Engineer: The target is a DUF2620 domain-containing protein from Chloroflexota.

Target sequence: MATIYIGGVGKADLKRLLEQRRDPTLNVVVSNDLEAGQLLKRRSDAYYIGTCHTGAGGSLGALMAFLGRQRCHTFGRQARVSVEEVQKLLAAGIRAFGVSVDQINTVVPVLVEAIQSYQPPRS

Starting binder sequence: SEDEREMRENLLEDVYEEPDLNKQVRMLERVIRIVEGFPDAEPRVARMMLRILREELRIVRREAGQ

Folding the sequences together gives this model.
């Protein structure tokens, strides 16, 4: 089961998109960057998707402060995002993602697919 | 900058949705304590967050008559 915290200005649209998948292995929790930043500091098996108007770092503010920039990634207005790209980010330790509201429908499905297929290295 | 503007919007959204000014003050005070006390927070980002929060707290306190 993958737990995904969601937040930001587009969180209602993001919640609707994720719930339409009807996926019992996906646990979607409406949150915010402050709450998620505190939670993700303590665990590596949860994820955050923040939504904002430009896809810049503003939607991840507290995450960048609490987790460090090395665990955060923003797509900006990137036209293409692939599952392979996201899997590389996950392998690098990225757990917080910033997505522009106008790209929720194109980027978020890719993020979720990568998260659900991700097999973290065994310690 | 656009990053700072969006961070301000993100940080203050819940505060602006609260109609009670005294509750807004308490919400801002709580968030400031969380950021100030968070271990190993990235200093540049944390300072930007605190600047935004402290400025807003000053404004809301004045509006609340505190």
């Amino acid at each position: 089961m993958a737990t995904i915290y969601i937040g930001g200005v587009g969180k209602a649209d993001l919640k609707r998109l994720l719930e339409q998948r009807r996926d019992p292995t996906l646990n979607v929790v409406v949150s915010n960057d402050l709450e998620a930043g505190q939670l993700l500091k303590r665990r590596s098996d949860a994820y955050y998707i923040g939504t904002c108007h430009t896809g810049a770092g503003g939607s991840l503010g507290a995450l960048m402060a609490f987790l460090g920039r090395q665990r955060c990634h923003t797509f900006g207005r990137q036209a293409r995002v692939s599952v392979e790209e996201v899997q590389k980010l996950l392998a690098a330790g990225i757990r917080a993602f910033g997505v522009s509201v106008d790209q929720i429908n194109t980027v978020v499905p890719v993020l979720v697919e990568a998260i659900q297929s991700y097999q973290p290295p065994r310690s | 900058s656009e990053d700072e503007r969006e961070m301000r919007e993100n940080l203050l959204e819940d505060v602006y949705e609260e109609p009670d000014l005294n509750k807004q003050v308490r919400m801002l005070e709580r968030v400031i304590r969380i950021v100030e006390g968070f271990p190993d927070a990235e200093p540049r980002v944390a300072r930007m967050m605190l600047r935004i929060l402290r400025e807003e707290l000053r404004i809301v306190r004045r509006e609340a008559g505190q």

Analyst: All structures and binding effects here are computed predictions, not measurements.

Engineer: Does swapping the binder's E to L at position 13 make the association less stable?

Analyst: No, it is predicted to become more stable, and this becomes the parent sequence. The start has no reliable docking, whereas L13 in helix 1 now rests against target G8. A nonpolar side chain may suit that glycine surface better than a charge.

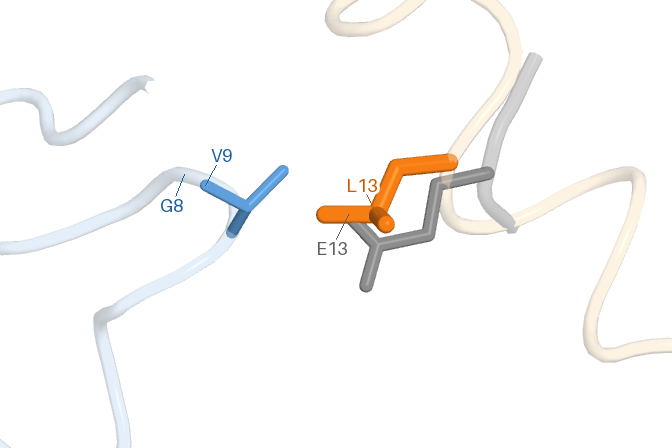
E to L at position 13, with the old side chain gray, the new one orange, and target G8 and V9 blue. In every panel, a dashed line is a polar contact in that particular model; a bond that most other predictions lack is treated as absent in the text.

Engineer: What is the net effect of I to R at position 34?

Analyst: A net loss in predicted binding. I34 in helix 2 lies against target Q38, and with arginine the binder's placement becomes uncertain. A long, charged side chain probably fits poorly here.

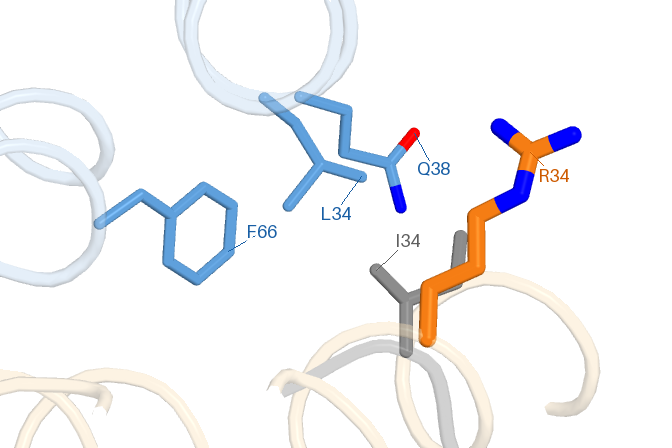
I to R at position 34, with target L34, Q38 and F66.

Engineer: Does E to Y at position 6 leave binding intact?

Analyst: No, it severely impairs predicted binding. E6 in helix 1 nestles against target C52, T54 and G58, hydrogen-bonding to T54's backbone and side chain. Tyrosine gives no dependable arrangement, perhaps because its ring cannot fit where the carboxylate does.

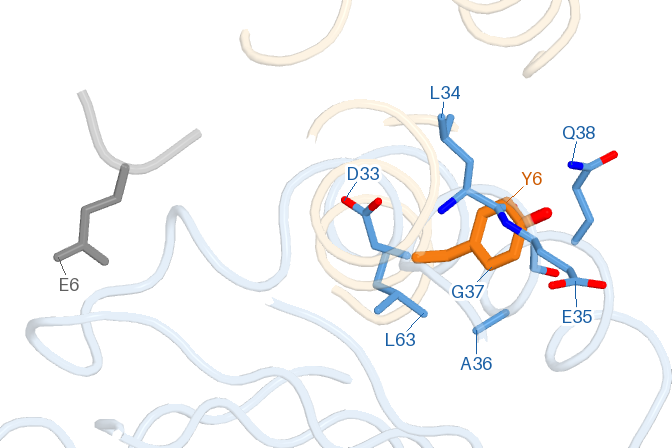
E to Y at position 6, overlaid on the parent's pose, with target D33, L34 and Q38.

Engineer: Does L to F at position 13 push affinity up or down?

Analyst: Down, in the prediction, so leucine stays. Phenylalanine touches target V9 instead of G8, suggesting that the rigid ring cannot settle where leucine does.

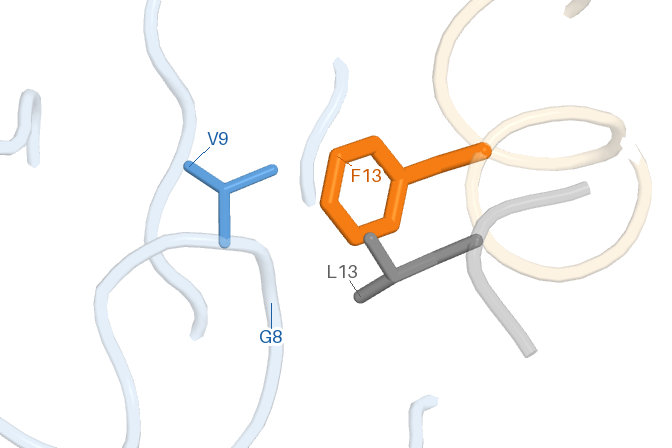
L to F at position 13, with target G8 and V9.

Engineer: Do M to N at position 7, N to Y at position 10 and M to F at position 49 together destabilize the association?

Analyst: Yes, it is predicted to be far less stable, with no clear docking. In the parent, M7 grazes target G58 and G61, N10 hydrogen-bonds to target D33, and M49 in helix 3 meets target A62. This step cannot assign blame to any one swap.

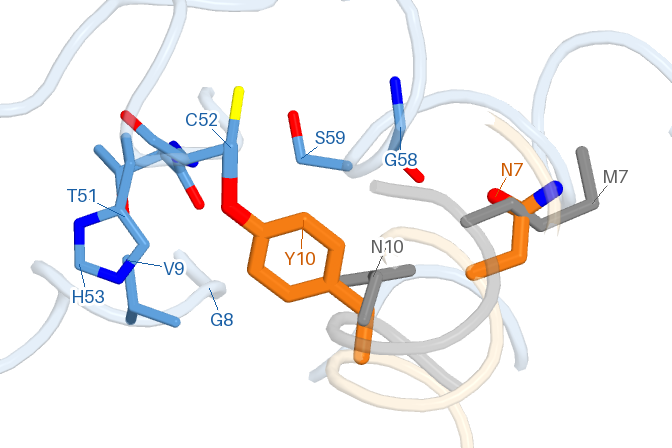
N to Y at position 10 and M to N at position 7, with target G8, G58 and S59.

Engineer: What is the net effect of F to M at position 38?

Analyst: A net loss in computed binding. From a binder loop, F38 leans on target Q38, K41 and F66. Methionine leaves the docking uncertain, so this patch may need a broad aromatic face.

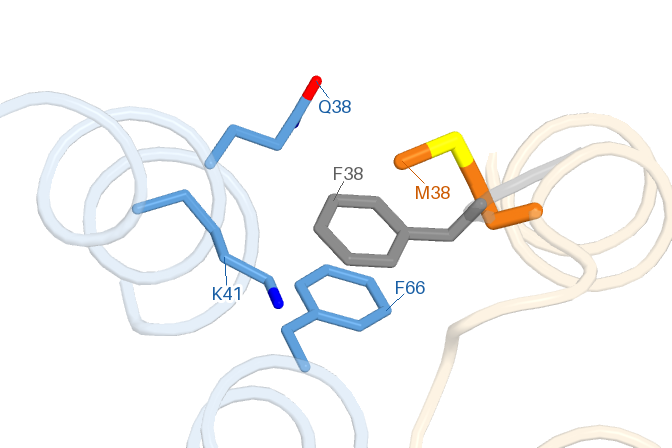
F to M at position 38, overlaid on the parent's pose, with target Q38, K41 and F66.

Engineer: Does binding survive M to V at position 7 intact?

Analyst: No, predicted binding suffers. Both residues only skim target glycines, but with valine, binder E6 and N10 lose their packing against target G58 and S59, respectively. Branching close to the backbone may disturb how helix 1 sits.

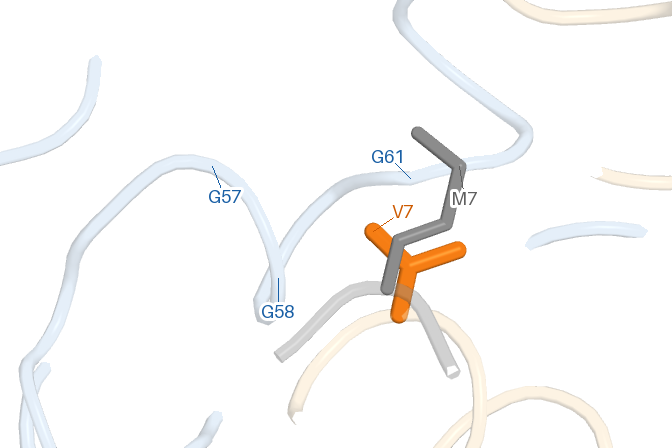
M to V at position 7, with target G57, G58 and G61.

Engineer: Which way does D to F at position 3 move affinity?

Analyst: Sharply up, by prediction, and the swap is kept. D3 in helix 1 hardly reaches the target, while F3 covers target G57, G58 and M64. Binder E6 also gains hydrogen bonds to the backbone of target G55, G57 and G58. The ring plausibly lies flat on the glycines and helps seat the glutamate.

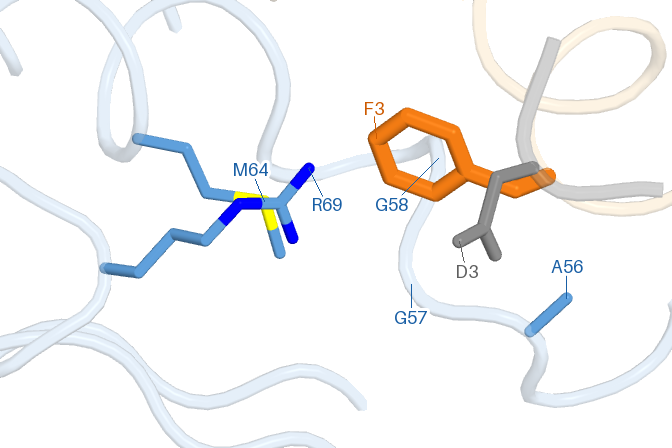
D to F at position 3, with target G57, G58 and M64.

Engineer: Does V to F at position 31 make the complex less stable?

Analyst: No, modelled stability is about the same, so the parent sequence stands. Either residue touches target L34 from helix 2. Gains elsewhere, including a salt bridge from binder R30 to target E35, may be offset by helix 3 losing contact with target G61 and M64.

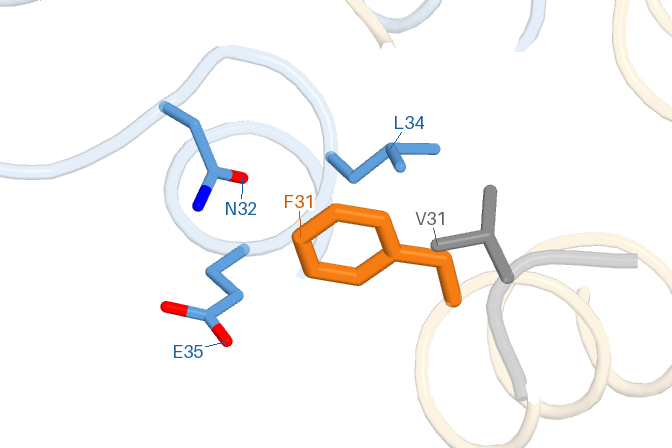
V to F at position 31, with target N32, L34 and E35.

Engineer: What is the net effect of combining E to A at position 2, V to F at position 31 and V to L at position 45?

Analyst: A net gain in predicted binding, and all three enter the parent sequence. A2 gives up a hydrogen bond to target T54, F31 still meets target L34, and L45 in helix 3 retains target M64 and A65. Binder L11, L13 and D14 gain contacts with target L34, K11 and N32, respectively. F31 alone changes little, and no single swap can take the credit.

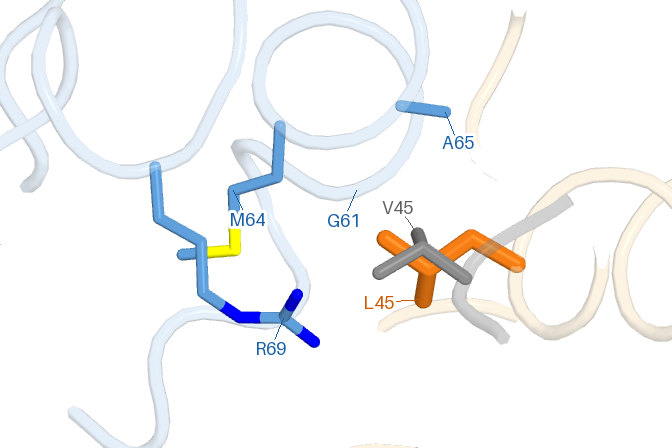
V to L at position 45, with target M64 and A65.

Engineer: Do E to M at position 6, I to Y at position 34 and E to F at position 42 leave binding intact?

Analyst: No, predicted binding is badly impaired, and the binder cannot be placed reliably. In the parent, E6 hydrogen-bonds along target T54 to G58, I34 fits against target L34, Q38 and F66, and loop residue E42 shares a backbone hydrogen bond with target A65. Losing E6's carboxylate is a likely cause, though it isn't isolated.

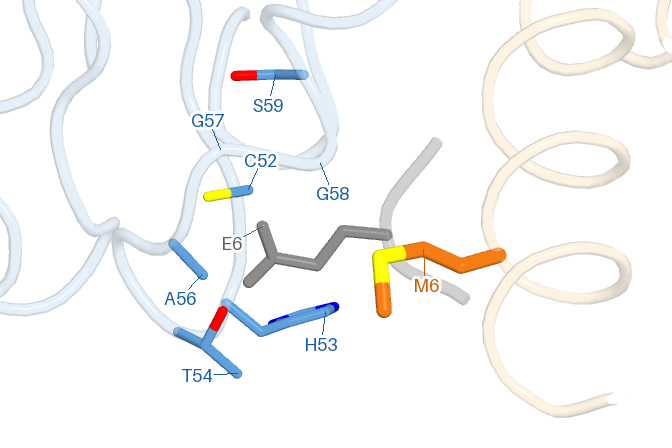
E to M at position 6, with target C52, T54 and G58.

Engineer: Does D to Y at position 14 raise or lower affinity?

Analyst: Neither, it seems from the prediction, so D14 stays. It forms a salt bridge with target K11 and a hydrogen bond to target N32. Tyrosine instead lies against both and hydrogen-bonds to target G8's backbone, apparently an even trade.

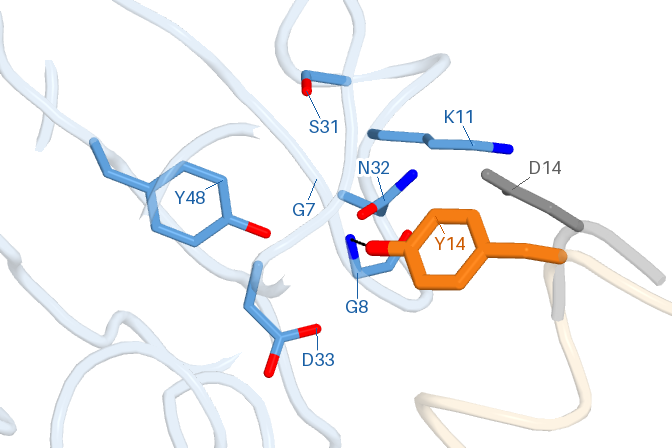
D to Y at position 14, with target G8, K11 and N32.

Engineer: Does M to R at position 7 weaken the association?

Analyst: Yes, computed stability falls steeply. Arginine keeps methionine's contact with target G61 but loses G58. Binder F3 also loses target G58 and M64, and E6 its bond to target G55. The long, charged side chain seems to unsettle both neighbors.

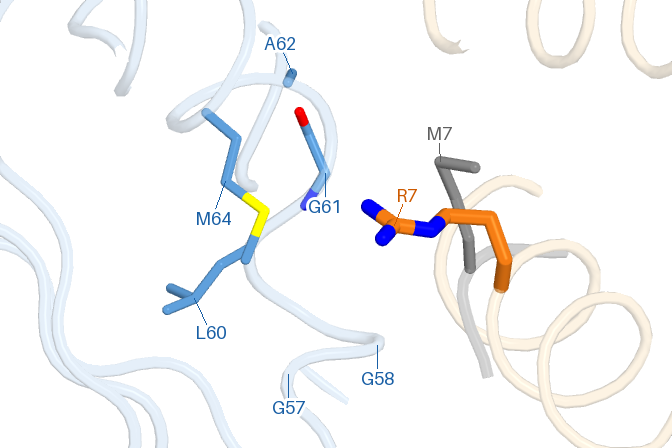
M to R at position 7, with target G58, G61 and M64.

Engineer: And the net effect of M to H at position 7?

Analyst: Essentially none is predicted, and methionine stays. Histidine also keeps only target G61, but binder F3 and E6 hold their contacts. Sparing those neighbors may matter more than this position's own packing.

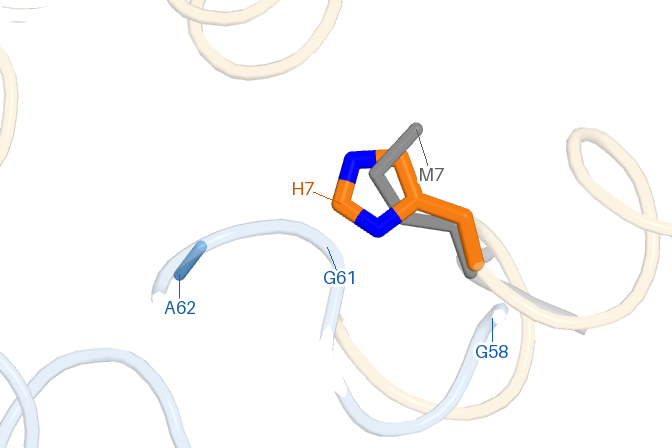
M to H at position 7, with target G58, G61 and A62.

Engineer: Is binding intact after N to L at position 10?

Analyst: No, it is predicted to be greatly impaired. Leucine retains target S59 and adds G8, but cannot hydrogen-bond to target D33, and binder E6 loses its bond to target G55. Leaving that aspartate without its polar partner probably outweighs the added packing.

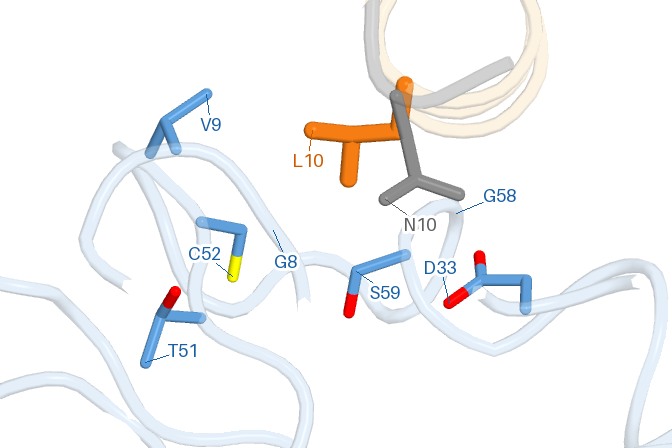
N to L at position 10, with target G8, D33 and S59.

Engineer: Where does affinity go with M to T at position 7, L to Q at position 13 and I to M at position 34?

Analyst: Far down, as modelled. T7 only brushes target G58 and G61, Q13 trades packing against target G8 and K11 for hydrogen bonds to the backbone of G8 and V9, and M34 exchanges target F66 for E35. Reduced nonpolar packing could explain it, but the swaps can't be separated.

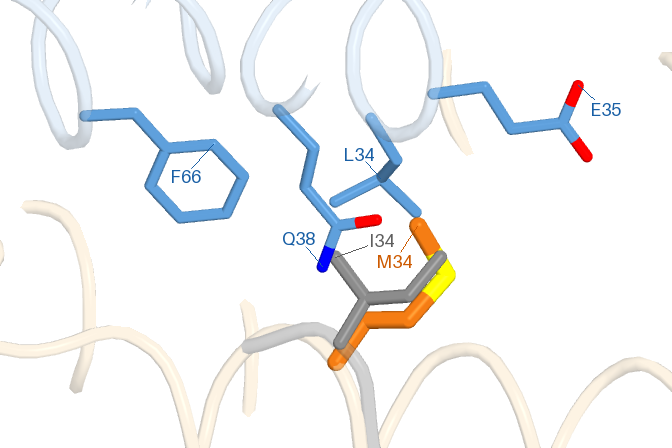
I to M at position 34, with target L34, E35, Q38 and F66.

Engineer: Does E to N at position 6 make the association less stable?

Analyst: Yes, much less stable in the prediction. N6 touches only target G58, the hydrogen bonds along the loop vanish, and binder F3 slips from target G57, G58 and M64 to G61. Shorter and uncharged, asparagine apparently cannot stand in for glutamate.

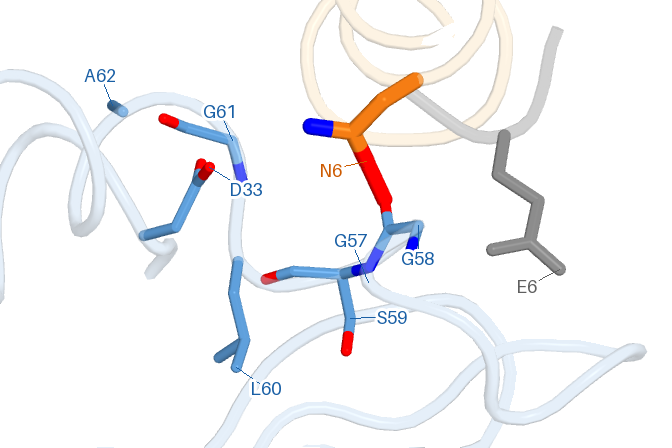
E to N at position 6, with target G57, G58 and S59.

Engineer: Which design comes out best, and what does this target want?

Analyst: The best carries A2, F3, L13, F31 and L45, and is predicted to bind far better than the start, with a confidently modelled interface.

Final sequence: SAFEREMRENLLLDVYEEPDLNKQVRMLERFIRIVEGFPDAEPRLARMMLRILREELRIVRREAGQ

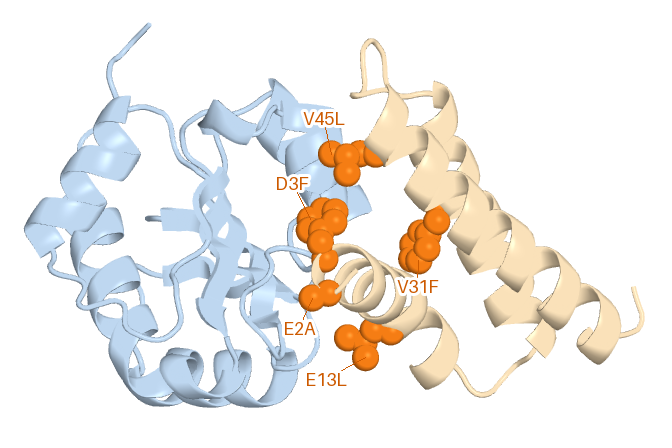
The final complex, with the target pale blue, the binder pale orange, and side chains that differ from the start as orange spheres.

Analyst: The predictions favor a first helix built around the target's glycine-rich loop. Glutamate at position 6 accepts hydrogen bonds along target T54 to G58, phenylalanine at 3 covers the glycines and target M64, and asparagine at 10 gives target D33 a polar partner. Leucine suits 13, methionine or histidine suits 7, and 14 takes aspartate or tyrosine.

Beyond that helix, they favor isoleucine at 34 and phenylalanine at 38 against the patch around target Q38 and F66. Position 31 takes valine or phenylalanine, while binder L45 and M49 add nonpolar contacts whose separate value is untested.

They disfavor replacing glutamate at 6, and also valine or arginine at 7, leucine at 10, glutamate or phenylalanine at 13, arginine at 34 and methionine at 38.